The surface this minibinder covered was a stretch of strands and the loops around them, rich in arginines, histidines and aromatic side chains, on a 2'-5' RNA ligase family protein from Roseateles. All structures and outcomes here came from a structural model, so they are plausible predictions that no experiment has checked.

Target sequence: MSQRPDKFTDRLFFALRPDAAALASIQAACERLRAEQGLLGQPLKAEDLHITLHHLGDFVRFPTALADKAMAAAATVAAPAFEITLDQAASFKRRTVKNQPCVLLAGGAGLAALKAFHGQLSAALKAVDLYRYASFTPHLTLLHDAIAVEQQPVEPIRWAADEFVLVNTRLGTAEHEVLGRWPLAQQ

Starting binder: MVYIFRSPEELEEKLLKVPEFREEAREILEEIRENNYSLGDDTEEVMEDLVELIMAKMRELGLYRYILDYRAVEDKEGYYYKGFVLVDIER

A model of the two together, with the target as the first chain:
């Protein structure tokens, strides 16, 4: 008798999303990198461009109780808005797959604030037993390609992080749903 | 004995207490922390890479006591998530 499902269907994660001006700059940087590096991978769609804050897991069916806990934890977070700067491009090394993620890396003066915010959200999640990962190299994935991009500077892309979101991805169709949004305080 | 971990950090704590593997565990987990493993849309690939690196190194050292996998695990509320499953065949 099977006691386990065979297929994961839902992925939950917290994220920061670029504003419209930053999206345009990210897409232009992606096209420049593709041309200069000879990349063949398809760029992620604008609605899929994000910085992951916390991956909560892959699930066989939508985890209603876990999602409710995650949203309750998120609602306790009070933090100021901060600036994000993406100023390096690189590929991450993955050993089990051919296509490597090509990313923009966060940096600049706002990096400390981004890491501090990640820590606040981590603490809120830990309080409800949802914390899984301490490692955080903030980045935004542009595409996946077999050609690896050596880490290099790009023209800096900046925007104000003024909200964070909880996203559910349907793994079979790659459809995304925003389950909740929480503002970061203006100064 | 079967150990189940929800995170790479919990797995790290266990592996650092395996004297025959402690130095290699430290090296693998430092690589994960420093260079290529920030969790995002490829998180499952990162966890599978981690398992392959650990298992490859254990076999290289002739350490056959442990079997590690990243697979479906049932939580106490009946939901299935992916977790690290470490089997110690000598216990």
């Amino acid at each position: 008798m099977s006691q386990r499902p065979d297929k994961f269907t839902d992925r939950l994660f917290f994220a920061l999303r670029p504003d419209a001006a930053a999206l345009a700059s990210i897409q232009a940087a992606c096209e420049r990198l593709r041309a200069e590096q000879g990349l063949l991978g398809q760029p992620l769609k604008a609605e899929d461009l994000h910085i992951t804050l916390h991956h909560l897991g892959d699930f066989v069916r939508f985890p209603t109780a876990l999602a409710d806990k995650a949203m309750a934890a998120a609602a306790t977070v009070a933090a100021p808005a901060f600036e994000i700067t993406l100023d390096q491009a690189a590929s991450f090394k993955r050993r089990t797959v051919k296509n490597q993620p090509c990313v923009l890396l966060a940096g600049g003066a706002g990096l400390a604030a981004l890491k501090a915010f990640h820590g606040q959200l981590s603490a809120a999640l830990k309080a409800v037993d949802l914390y899984r990962y301490a490692s955080f190299t903030p980045h935004l994935t542009l595409l996946h390609d077999a050609i690896a991009v050596e880490q290099q500077p790009v023209e800096p892309i900046r925007w104000a992080a003024d909200e964070f979101v909880l996203v559910n991805t349907r793994l079979g169709t790659a459809e995304h749903e925003v389950l909740g949004r929480w503002p970061l305080a203006q100064q | 004995m079967v150990y189940i971990f929800r995170s790479p950090e919990e797995l790290e704590e266990k592996l650092l207490k395996v004297p025959e593997f402690r130095e290699e565990a430290r090296e693998i987990l430092e690589e994960i922390r420093e260079n290529n493993y920030s969790l995002g849309d490829d998180t499952e690939e990162v966890m599978e890479d981690l398992v392959e690196l650990i298992m490859a190194k254990m076999r290289e050292l002739g350490l056959y006591r442990y079997i590690l996998d990243y697979r479906a695990v049932e939580d106490k509320e009946g939901y299935y998530y992916k977790g690290f499953v470490l089997v110690d065949i000598e216990r």

Round 1 tried R6E+E9R+S38D. Binder R6 had made a backbone hydrogen bond to target R132, E9 had lain against target Y133 and A134 while bonding to the backbone of A134 and S135, and S38 had bonded to target T137 and H139. The variant ranked far lower and could not be placed reliably on the target. Arginine cannot accept hydrogen bonds as glutamate does, which may have mattered, though three charge changes at once obscured the cause.

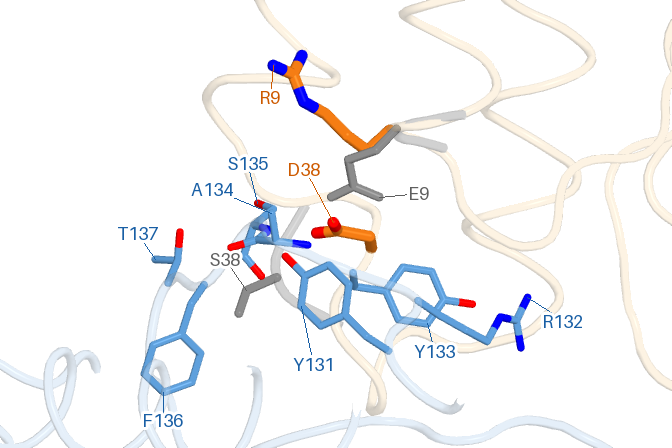
S38D and E9R laid onto the earlier pose near target Y133, S135 and T137, with old side chains gray, new ones orange and target residues blue. Dashes in these pictures mark polar contacts in a single prediction; a bond that most other predictions lack is treated as absent in the text.

Round 2, again from the starting design, was E9K+D41F+L53N. Besides E9, this replaced D41, whose backbone bonded to target R11, and L53, which rested on target R95. The result was a large predicted loss, with no dependable binding mode. Trading two acids for a base and an aromatic ring plausibly suited this basic surface poorly.

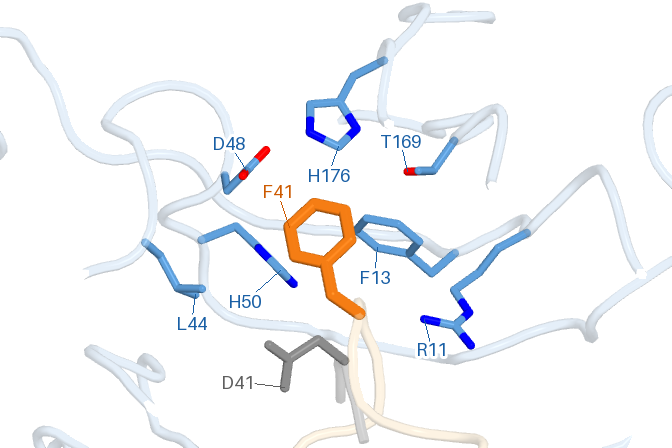
D41F with target R11, F13, L44 and H50.

Round 3 tested D41S alone, at the same contact with target R11. Predicted affinity decreased sharply, and the model found no convincing complex. Serine could have made the same backbone bond, so the aspartate side chain probably mattered, perhaps through its charge or by shaping the loop.

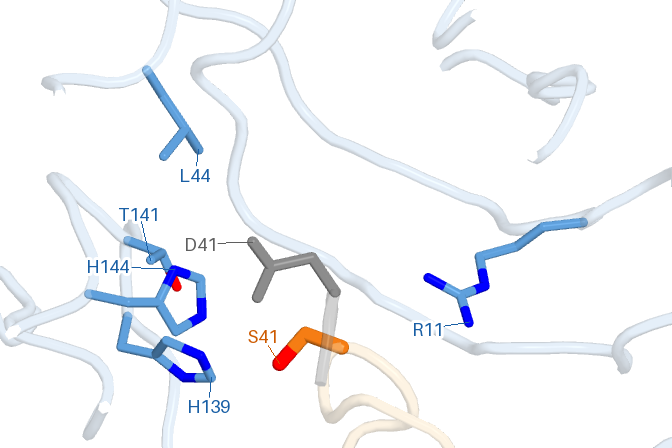
D41S with target R11, H139 and T141.

In round 4 the substitutions were E31I+R71L+Y79F. Binder E31 had formed a salt bridge with target R95, R71 had sat near the like charge of target R4, and Y79 had leaned on target R61 and P63. This ranked much lower, with its placement uncertain. Losing the salt bridge was one possible cause, untested on its own.

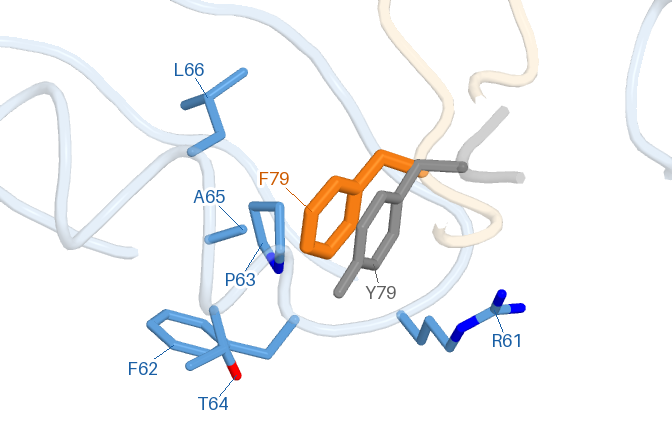
Y79F with target R61, P63 and A65.

Round 5 made P8L in the first helix, where the proline touched target Y133. A large predicted loss followed, and no trustworthy pose emerged. Leucine is also nonpolar, so proline's compact shape or its ability to start a helix may have been what counted.

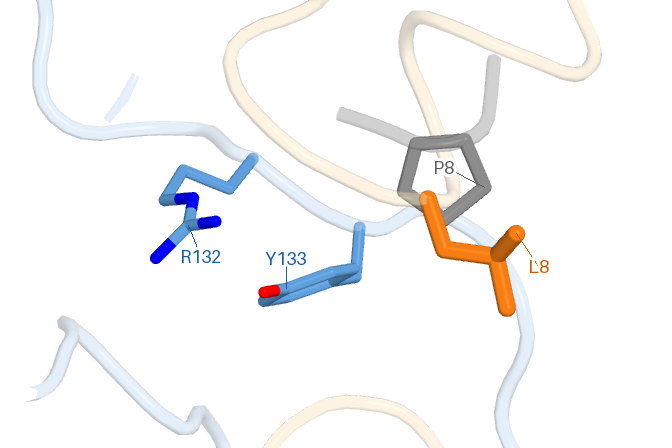
P8L laid onto the earlier pose beside target R132 and Y133.

Round 6 was L39I, at a binder loop residue that also touched target Y133. It ranked higher and became the working design. Isoleucine kept that contact and added target H54 and H55, suggesting that its branching fitted better among these rings. Binder R71 also lost its unfavorable closeness to target R4.

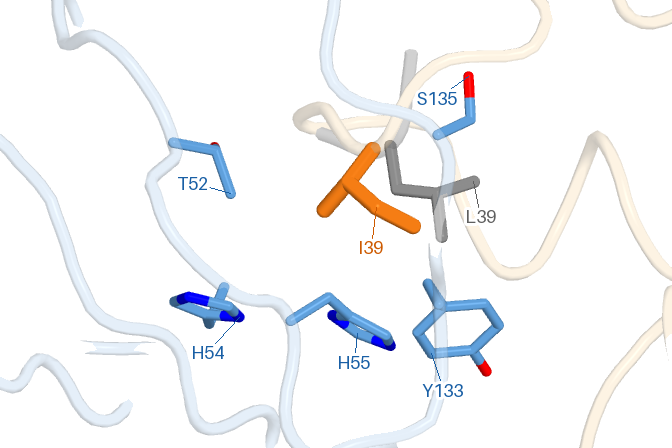
L39I with target H54, H55 and Y133.

Round 7 replaced that isoleucine, nestled against the same three rings, through I39K. Predicted affinity fell steeply and the binder had no well-defined position. A long, positively charged side chain probably suited a spot that had rewarded nonpolar packing poorly.

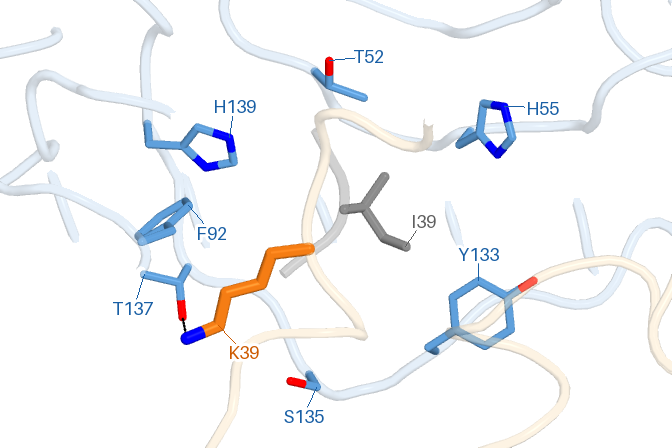
I39K with target H55, F92, Y133 and H139.

Round 8 combined R6E+L53T+Y80L. In the working design, R6 lay against the like-charged target R132, L53 against target R95, and Y80 against target P5 and V60. The combination ranked far lower and gave no credible docking. Any relief of charge repulsion may have been outweighed by shortening three side chains that packed against the target.

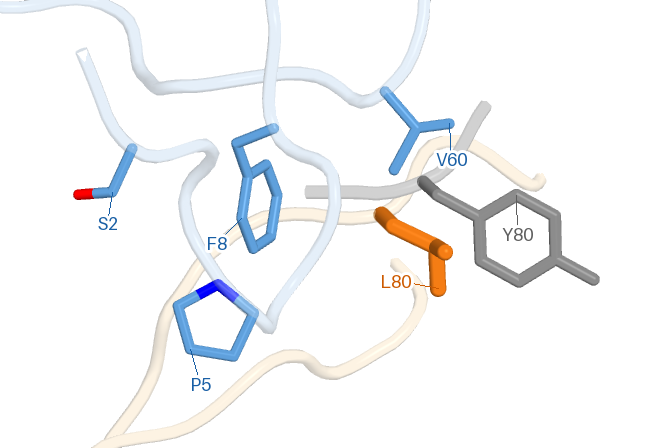
Y80L with target P5, F8 and V60.

Round 9 introduced E31R+N35Q+D41G. Binder E31 still paired with target R95, N35 only grazed target F92, K93 and R94, and D41 now bonded to target T141 as well as R11. The predicted loss was large, and the pose was unresolved. An arginine facing R95 and the removal of the aspartate were both reasonable suspects.

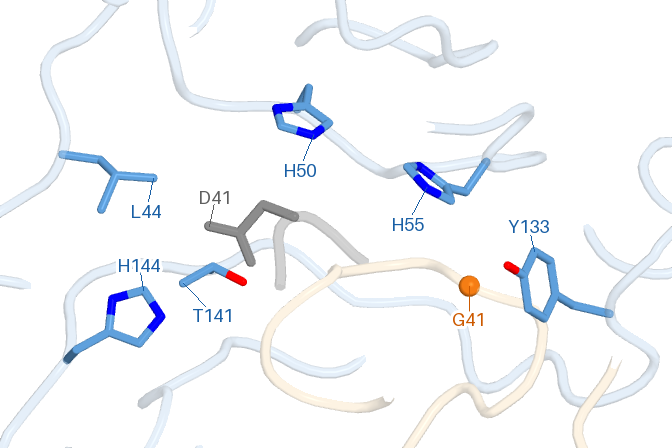
D41G laid onto the earlier pose near target H55, T141 and H144.

Round 10 was I39P+K82A+F84L. Binder I39 had been touching target H54, H55 and Y133, K82 had rested on target F8, and F84 had no consistent partner. Predicted affinity increased, and all three were carried forward. P39 touched only H55, L84 still had no consistent partner, and A82 kept F8 while forming a backbone-to-backbone hydrogen bond with target D58. Elsewhere, binder N35 gained a backbone bond to target R94, and binder E44 lost both a bond to target H55 and its proximity to the like-charged D58. Closer strand pairing or a stiffer loop could have helped, but neither was isolated.

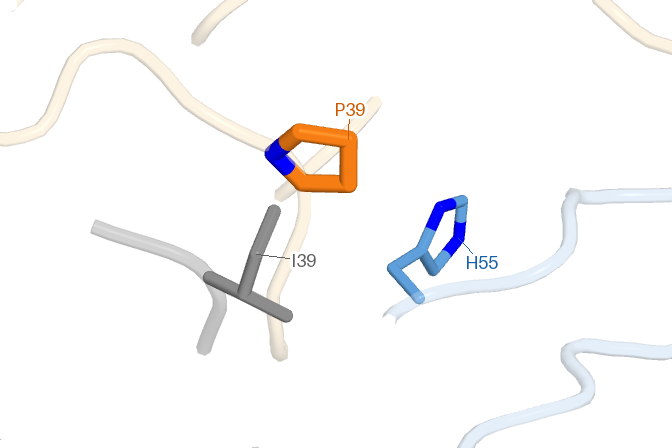
I39P beside target H55, with the old binder laid onto the new pose.

Round 11 made E12M+I28L+K76E, at three binder positions without lasting target contacts. The variant ranked far higher and took over as the working design. The new side chains had no lasting contacts either, but the binder shifted. Its R6 left target R132, bonded to the backbone of target L56 and settled against target Y131, to which binder E10 also bonded. The effect was presumably indirect, and the contacts did not reveal which substitution caused it.

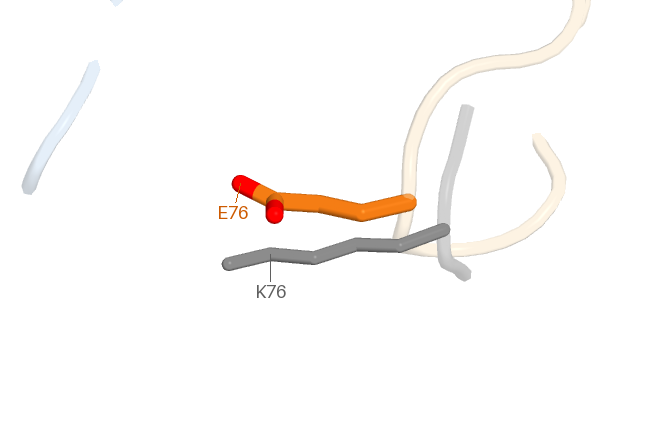
K76E, with no target residue near enough to draw.

Round 12 tried S7G+N36G+Y37S. Binder S7 had touched target Y133, N36 had lain on target F92 with a backbone bond to R94, and Y37 had lain along that arginine. Predicted affinity decreased greatly, and the binder moved. G7 and G36 merely brushed the target, while S37 bonded to the backbone of target S135. Despite some new contacts, including a salt bridge from binder E27 to target R95, the backbone bonds from binder P39 and G40 to target R11 and H55 disappeared. Smaller side chains and added flexibility probably unseated the loop.

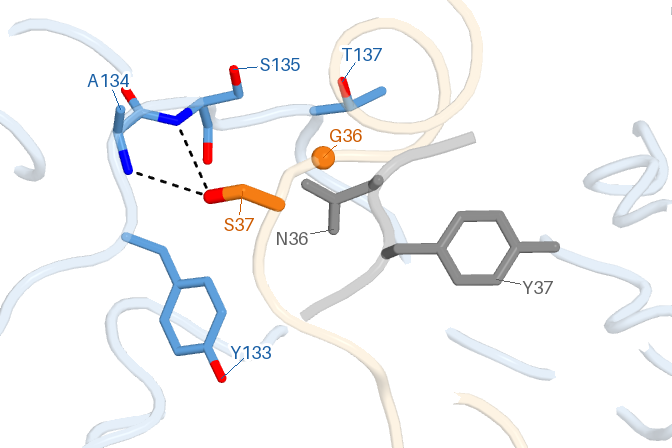
N36G and Y37S near target Y133, S135 and T137, with the old binder laid onto the new pose.

Round 13 was Y37D+L53R+A72L. Binder Y37 and L53 had packed against target R94 and R95 respectively, and A72 against target D6 and F8. It ranked much lower, with no reliable complex to inspect. Lost aromatic packing, repulsion from R95 or crowding at position 72 could each have contributed.

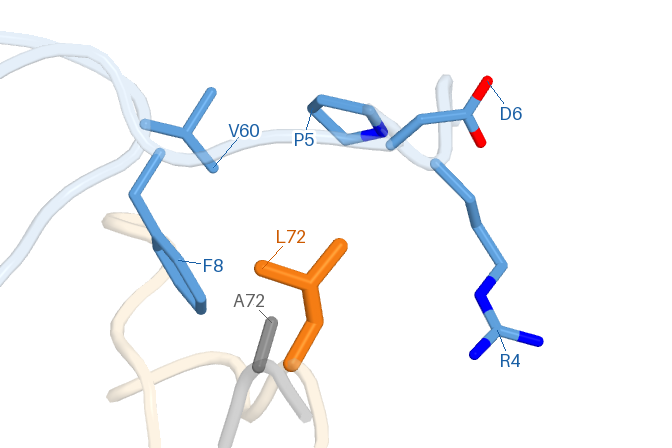
A72L with target D6, F8 and V60.

Round 14 brought D41Y+E45K+L53K. By then binder D41 bonded to target H139, E45 formed a salt bridge with target K98 and a hydrogen bond with N99, and L53 still lay on target R95. This was a predicted loss. Y41 hardly reached target R11, K45 had no stable partner, K53 skimmed target R95 and T96, and binder D49 lost its bond to T96. The two lysines were likely poor matches for that basic target loop.

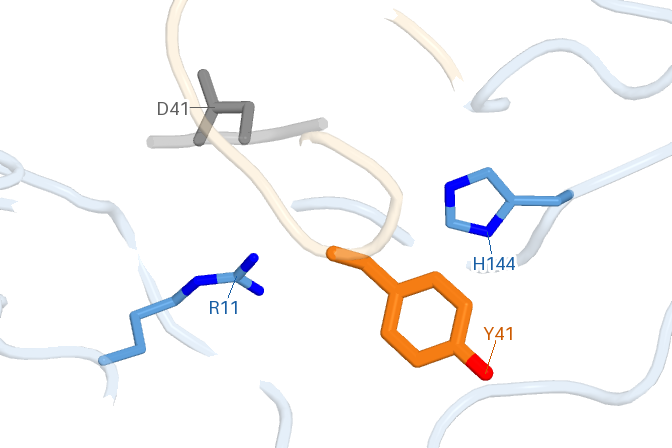
D41Y near target R11 and H144, with the old binder laid onto the new pose.

Round 15 tested E10K, where the glutamate bonded to and lay against target Y131. The ranking was essentially unchanged, so the working design stayed. Lysine made only a glancing contact with Y131, suggesting that this interaction was dispensable.

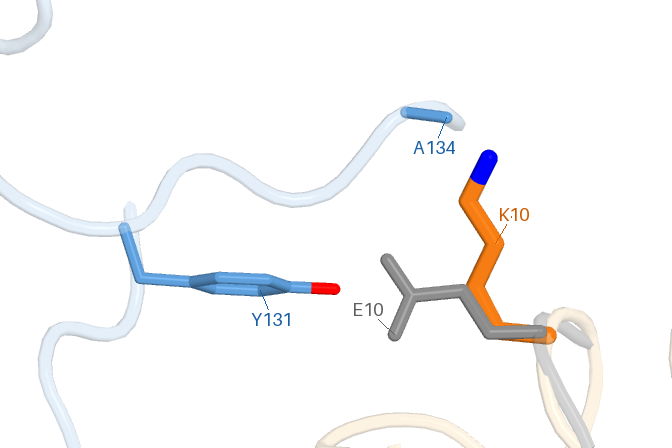
E10K with target Y131 and A134.

The best design overall came from round 11. It ranked far higher than the start, had a confidently predicted interface, and carried E12M+I28L+L39P+K76E+K82A+F84L.

Final binder: MVYIFRSPEELMEKLLKVPEFREEARELLEEIRENNYSPGDDTEEVMEDLVELIMAKMRELGLYRYILDYRAVEDEEGYYYAGLVLVDIER

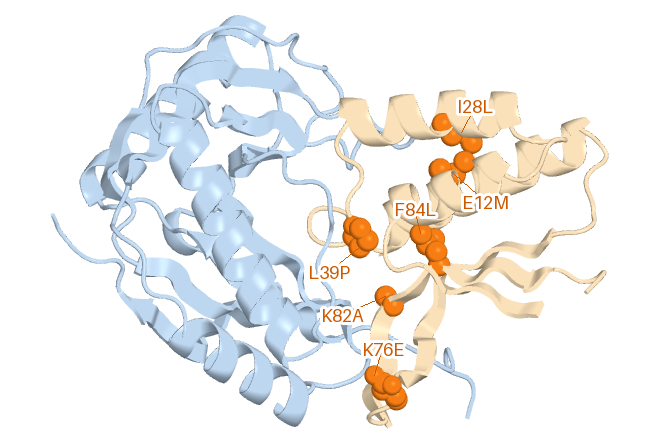
The final complex, with the target pale blue, the binder pale orange and side chains that differ from the start as orange spheres.

Taken together, the predictions favored a binder whose loop at positions 39 to 42 offered backbone hydrogen bonds to target R11 and H55. Position 39 suited a compact nonpolar residue, either isoleucine or, alongside other substitutions, proline. Aspartate was preferred at 41, as was proline at 8 when tested in the starting design. These preferences had the most direct support, from single substitutions.

With less certainty, the predictions favored binder acids D42, E45 and D49 facing the target loop from R94 to N99, with Y37 and L53 packing along its arginines. They also favored binder Y79, Y80 and Y81 against the target stretch from F59 to A65, alanines at 72 and 82 beside target F8, and R6 reaching target L56 and Y131. Position 10 tolerated a charge reversal. The things to avoid were lysine at 39, replacing D41, adding positive charge opposite the basic loop, and stripping the side chains from N36 and Y37.